# Fitting a nanobody to an acidic, partly greasy helical surface

The chemical problem at this site was that carboxylates sat right beside hydrophobic side chains. A binder had to cover the greasy parts without leaving a buried acid short of hydrogen bonds. The target was an HD domain-containing protein from metagenomes, possibly one domain of a longer chain. Every structure here was computed, and every binding outcome was inferred from those models rather than measured.

Target: MIYNDEIFDILFDVLEGTQGIVQMDEHHPEGDVFNHSLQVLYWAFKETDDTDLILAAMLHDIGKAENSLGHEKIAIELLKDHVSVKTLWLIEHHMRIWYLILGEMRRLGKVRYLIRHPWLPELVQLARWDKLGRNPRRIIKYDRQYIKDRLNKCVERKYIIN

Starting nanobody: QVQLVESGGGLVQAGGSLRLSCAASGYTSSRYSMGWYRQAPGKERELVAGILVALGSPYYADSVKGRFTISRDNAKNTVYLQMNSLKPEDTAVYYCAARRYGPGGKTYWGQGTQVTVSS

Predicted structure:
Amino acid sequence: MIYNDEIFDILFDVLEGTQGIVQMDEHHPEGDVFNHSLQVLYWAFKETDDTDLILAAMLHDIGKAENSLGHEKIAIELLKDHVSVKTLWLIEHHMRIWYLILGEMRRLGKVRYLIRHPWLPELVQLARWDKLGRNPRRIIKYDRQYIKDRLNKCVERKYIIN
Amino acid sequence: QVQLVESGGGLVQAGGSLRLSCAASGYTSSRYSMGWYRQAPGKERELVAGILVALGSPYYADSVKGRFTISRDNAKNTVYLQMNSLKPEDTAVYYCAARRYGPGGKTYWGQGTQVTVSS
């Protein structure tokens, strides 16, 4: 679980290392990877209290700190012992869900798996925020303590409701 | 200042093994990743394997997964790449890299060591 301050600080240092990594295509007009990750986090903070989903939003591109090619697999390997199975599942599938949404997924076993998965609603939310997190005029400046505080509030609220 | 010293390259027959070493100096914290990249003639430099030192999290390129193993000796601040089942397409100059995290993070590169796999 990422709520350990030391692990969070290490992972956030890695994420900050994506500052200045530019994605040059029409699908990434927001500038660098770090700003994109924070824009996706901004939408997650507005729309959910699920800490697993919030962490997936923040960390989905963390592997780009190490390498652009295969960054999804790198992210999974970096995170697998430090975040929940739900967070890992969301990151693993967030790009593939667009093939399902657009009706382009040809493997029926994969279609059935995703449609029946209990985390499909969260996956769809993440995919939407990933697309929304591409605003070239929005620069998100979160101090890491603010992010920690927001995550802690979500955990406290979850215990109160449940 | 981080300095990287590579060793272990050479000529080997297909199917053979080599072990690369990268000794790092100048570290004052565990907030680095270390890894190996390779560049064959006429090709772009590509990731081979890396490890996030603070968490011990290894990662691999698809082309080497299952054949190569990255490991770290904490006492010697040294990263190893064990390369098994070598193929002629693994022939390249292998570069050690270390990357400090945080704003303004910097990548340090070794000089490179030649690995040649003969058929």

Numbering ran sequentially along each chain, with no antibody scheme. All swaps were in the binder, made on the best design so far, the current lead.

## Around the target's Glu66

S33A/S57D/Y101V left the predicted hold on the target much looser than at the start. The binder's Ser33 and Tyr101 had hydrogen-bonded to the target's Glu66, which alanine and valine side chains cannot do, and Ser57 had rested against the target's hydrophobic Leu78, a poor neighbour for aspartate. No reliable pose emerged, so the causes could not be separated.

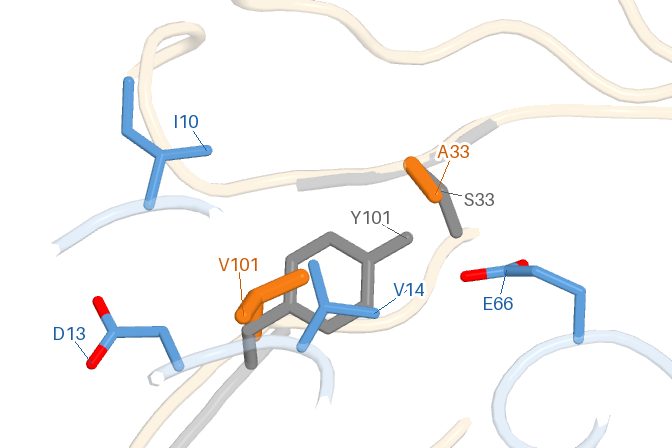
Y101V and S33A laid onto the earlier pose near the target's Asp13, Val14 and Glu66, with old side chains gray, new ones orange and target residues blue. These views use one predicted model apiece and draw its polar contacts as dashes; the text follows the consensus of the predictions, so the two can differ.

For Y59G/G102P, the predicted call was sharply reduced binding. The binder's Tyr59 had hydrogen-bonded to the target's Glu66 while lying across Ile74, Glu77 and Leu78. Glycine removed that ring, and proline lacked the backbone NH that Gly102 may have used in bonding to the target's Asp13. The placement became uncertain.

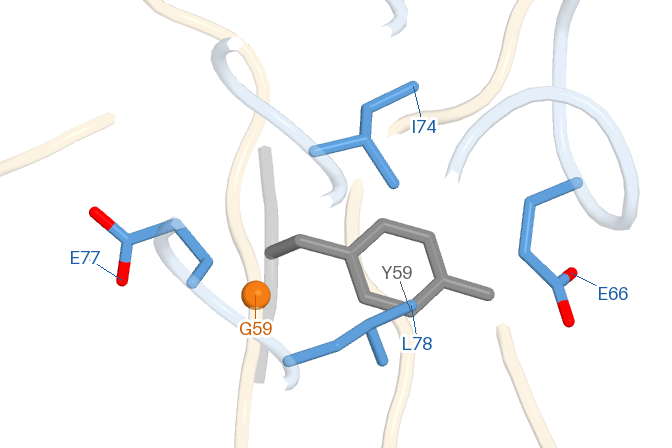
Y59G beside the target's Glu66, Ile74, Glu77 and Leu78.

With S33Y/P103T, the complex was expected to form far less readily. The binder's Tyr33 pressed against the target's Glu66 without serine's hydrogen bond, and Tyr59 lost that acid too, suggesting crowding. Thr103 also gave up proline's contact with the target's Glu16.

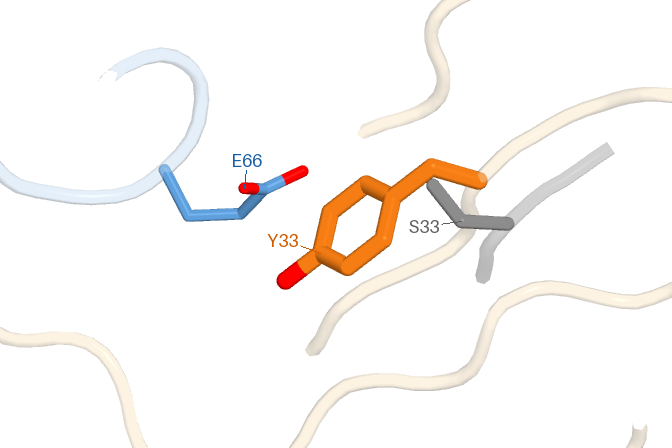
S33Y beside the target's Glu66.

The R31H/S33T/P58T swaps enhanced predicted affinity, and this design became the current lead. The binder's Arg31 had formed a salt bridge with the target's Asp13 but sat near its like-charged Arg144. His31 hydrogen-bonded to Asp13 and packed against it and Ile10, probably easing that repulsion. Thr33 kept the bond to the target's Glu66 and added packing, while position 58 only grazed the target's Glu77 either way. No single swap could take the credit.

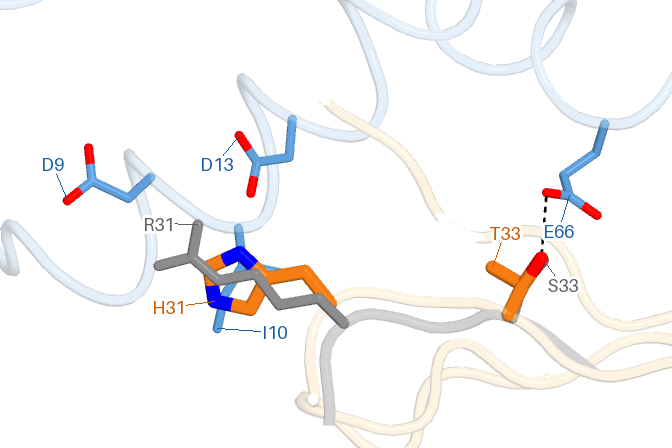
R31H and S33T with the target's Asp9, Ile10, Asp13 and Glu66.

## The aromatic and hydrophobic contacts

Predicted binding after A54Y/Y101G deteriorated greatly. The binder's Tyr101 had covered the target's Asp13, Val14, Gly17 and Ala65, hydrogen-bonding to Glu66 and the Ala65 backbone. Glycine merely brushed Asp13. Tyr54 also lost alanine's contact with the target's Ile10, perhaps because the ring did not fit there.

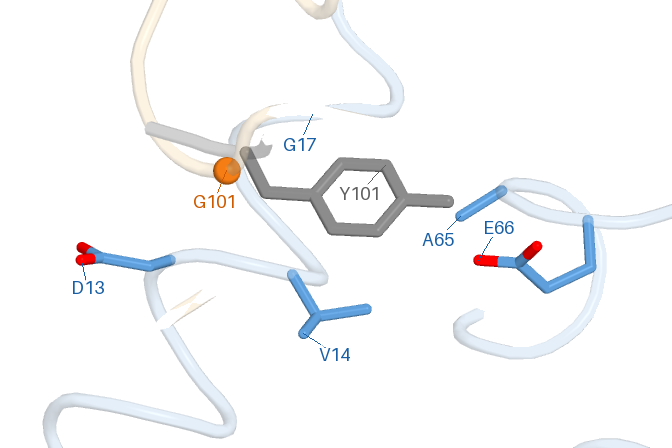
Y101G with the target's Asp13, Val14, Gly17, Ala65 and Glu66.

Y59M alone left the modelled grip much looser. Methionine still lay against the target's Glu66, Ile74 and Leu78, but lost the hydrogen bond to Glu66 and the contact with Glu77. Hydrophobic bulk was apparently not enough without tyrosine's flat ring and hydroxyl.

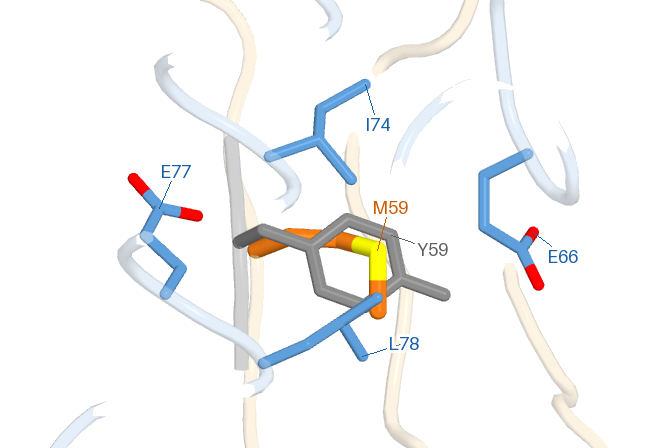
Y59M with the target's Glu66, Ile74, Glu77 and Leu78.

L55R/P103K drew a prediction of greatly reduced binding. The binder's Leu55 had nestled against the target's Ile10, Leu11 and His82, whereas Pro103 had no lasting contact. No dependable pose was found, though putting a charge into that largely greasy patch was a plausible cause.

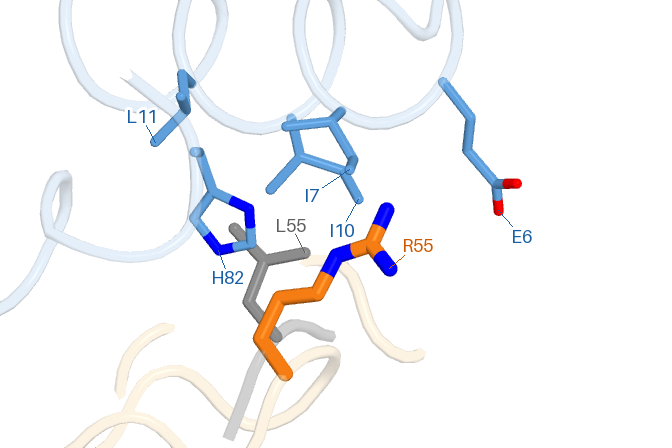
L55R laid onto the earlier pose near the target's Ile10, Leu11 and His82.

With H31N/Y59N/P103M, the complex was predicted to form much less readily. Asparagine could still donate hydrogen bonds, but offered less surface than His31 had against the target's Ile10, and far less than Tyr59 had across the target's Ile74 and Leu78. Met103 replaced a residue with no steady partner. The pose was too uncertain to check any of this.

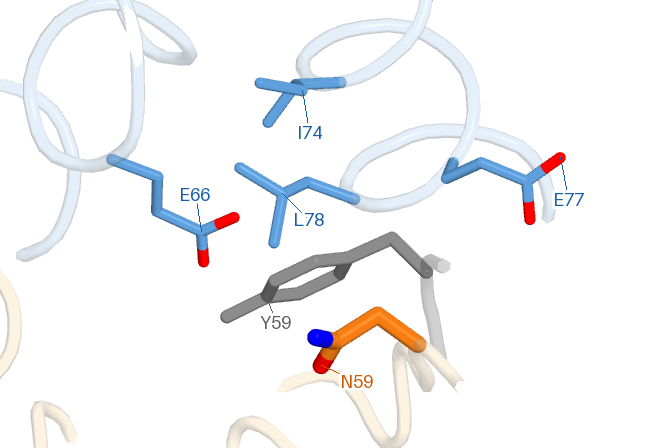
Y59N near the target's Glu66, Ile74, Glu77 and Leu78.

The T33R/Y59K/Y101S swaps cut predicted affinity heavily. All the replaced residues had donated hydrogen bonds to the target's Glu66. Arginine and lysine might seem natural partners for an acid, but the model could not settle on a pose, so charge apparently did not make up for the lost rings and hydroxyl geometry.

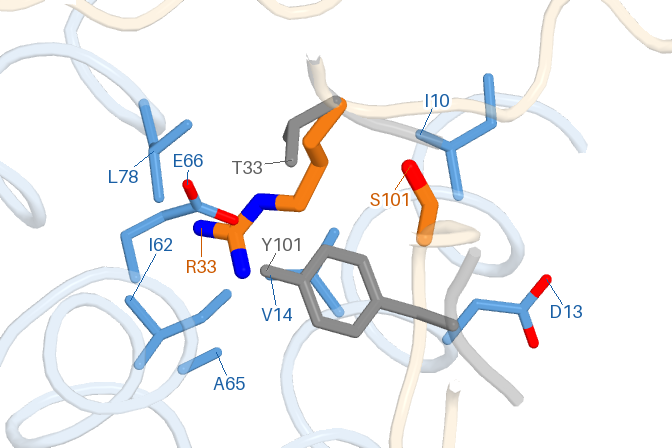
Y101S and T33R laid onto the earlier pose near the target's Asp13, Val14, Ala65 and Glu66.

## CDR1, CDR3 and the edges of the site

Modelled binding after Y32A/G104N improved, making this the current lead. Neither position touched the target steadily before or after, and the only gain was packing between the binder's Asp62 and the target's Lys73. The contacts did not really explain the result.

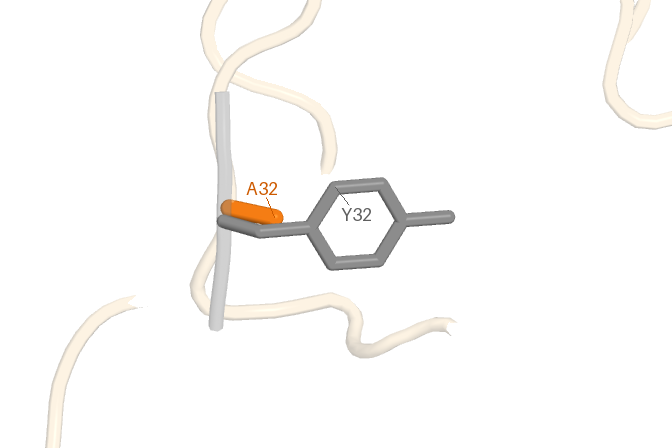
Y32A, with no target residue close enough to draw.

T58W/G102L left the predicted hold far looser. Trp58 only skimmed the target's Glu77, as threonine had, and Leu102 traded glycine's faint contact with the target's Asp13 for faint ones with Glu16 and Gly17. The binder's Arg99 lost its salt bridge to the target's Glu66, and Leu52 came off the target's Ile10. The extra bulk may have shifted the loops.

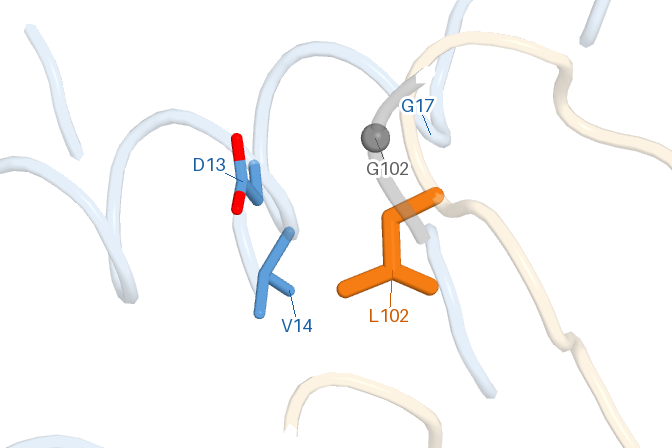
G102L near the target's Asp13, Val14 and Gly17.

The computed verdict on H31R/A54L/Y101V was reduced binding. Arg31 made a salt bridge to the target's Asp13 but lost histidine's packing on Asp9 and Ile10, while Leu54 kept alanine's contact with Ile10. Val101 still touched the target's Asp13 and Val14, but lost Gly17, Ala65 and tyrosine's hydrogen bonds, so it seemed only a partial substitute.

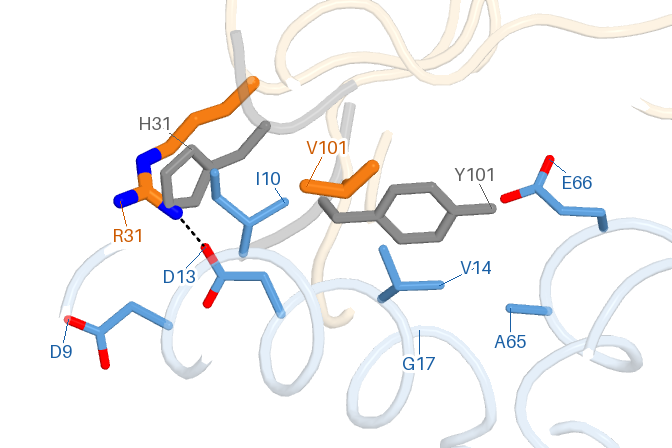
Y101V and H31R with the target's Ile10, Asp13, Val14, Ala65 and Glu66.

With R100Q, the complex was expected to form more readily, and this became the current lead. Neither arginine nor glutamine had a steady target partner. Removing the charge may have altered CDR3's shape or electrostatics, but the contacts offered no explanation.

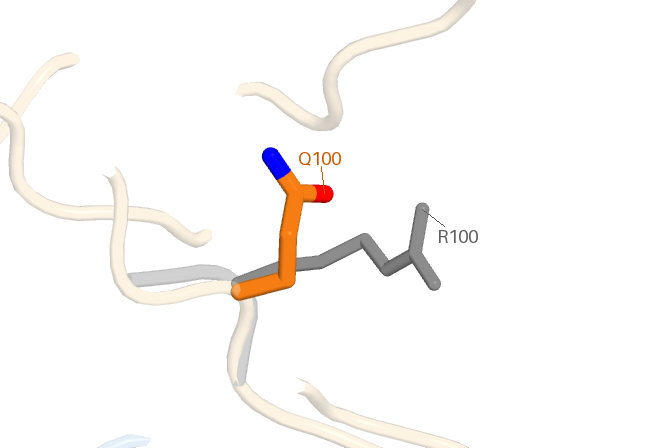
R100Q, with no target residue within drawing range.

H31R/T33S, restoring both starting residues, reduced predicted affinity. Arg31 kept the packing on the target's Asp9 and Ile10 and formed a salt bridge with Asp13, but again approached the target's Arg144. Ser33 kept the hydrogen bond to the target's Glu66 without threonine's packing, and the binder's Arg99 and Tyr101 lost their bonds to the target backbone. This supported histidine and threonine as a pair without separating them.

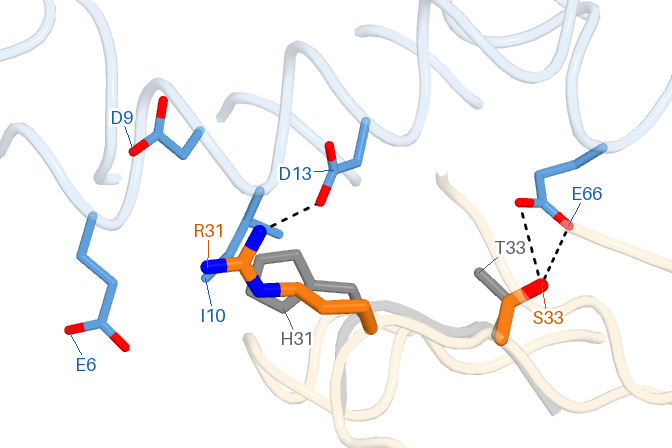
H31R and T33S with the target's Asp9, Ile10, Asp13 and Glu66.

Predicted binding after H31Y deteriorated steeply. Tyrosine leaned on the target's Asp13 without histidine's hydrogen bond and lost Asp9 and Ile10. The binder's Arg99 and Tyr101 again lost their bonds to the target backbone. The position seemed to need histidine's compact shape and donor geometry, beyond simple aromaticity.

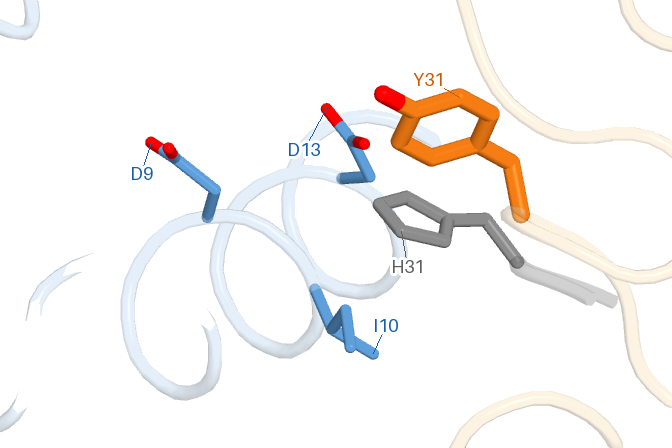
H31Y with the target's Asp9, Ile10 and Asp13.

H31K/L52V/Y59N left the computed hold much looser, with no trustworthy pose. Lysine replaced the ring that had met the target's Asp9, Ile10 and Asp13, and valine shortened a side chain that had spanned the target's Ile10 and Leu78. Removing the binder's Tyr59 could have been enough, since every design lacking it had fared badly.

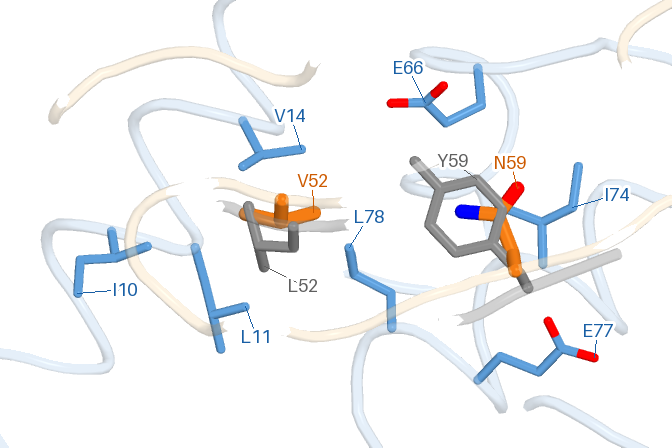
Y59N and L52V with the target's Ile10, Glu66, Ile74 and Leu78.

For T33R/R99K, the predicted call was strongly reduced binding. Arg33 replaced threonine's hydrogen bond with a salt bridge to the target's Glu66. Lys99, however, lost arginine's salt bridge and backbone bond to that residue, bonding to the target's Ala65 backbone instead. The binder's Leu47 also left the target's Asn67 and Ile74, so relocating the charge appeared to disturb the surrounding fit.

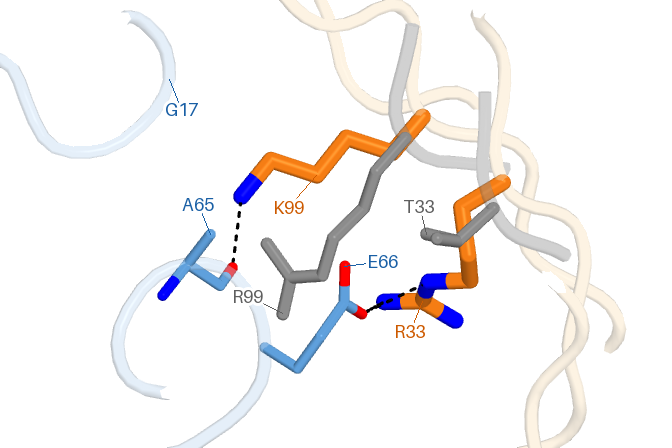
R99K and T33R with the target's Gly17, Ala65 and Glu66.

## What the target wanted

The best design carried R31H/Y32A/S33T/P58T/R100Q/G104N. It had a confidently modelled interface and was predicted to bind far better than the start.

Its sequence: QVQLVESGGGLVQAGGSLRLSCAASGYTSSHATMGWYRQAPGKERELVAGILVALGSTYYADSVKGRFTISRDNAKNTVYLQMNSLKPEDTAVYYCAARQYGPNGKTYWGQGTQVTVSS

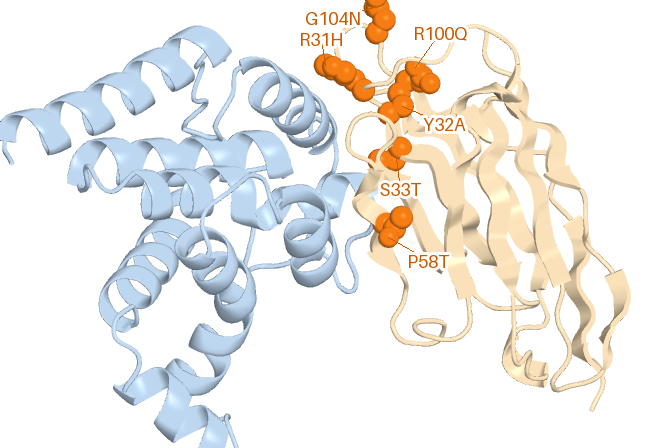
The final complex, with the target pale blue, the binder pale orange and side chains differing from the start as orange spheres.

The predictions favored surrounding the target's Glu66 with well-placed donors: a small hydroxyl residue at binder position 33, tyrosines at 59 and 101, arginine at 99, and framework Tyr37 bonding to the glutamate's backbone. Tyr59 and Tyr101 also covered neighbouring hydrophobic surface. Histidine at 31 suited the target's Asp9, Ile10 and Asp13 without bringing a full positive charge near its Arg144.

The binder's aliphatic Leu47, Leu52, Ala54 and Leu55 covered the target's Ile10, Ile74 and Leu78 between them, while its Asp62 paired with the target's Lys73. Outside the contacts, the models preferred Gln100 and the Ala32/Asn104 pair, for unclear reasons.

The predictions argued most clearly against replacing the binder's Tyr59 or putting tyrosine at 31. On the weaker evidence of combined swaps, they also disfavored shrinking Tyr101, bulk at 33, charge at 55 and replacing Gly102. Throughout, a hydrogen bond backed by close packing tended to do better in the models than a newly introduced salt bridge.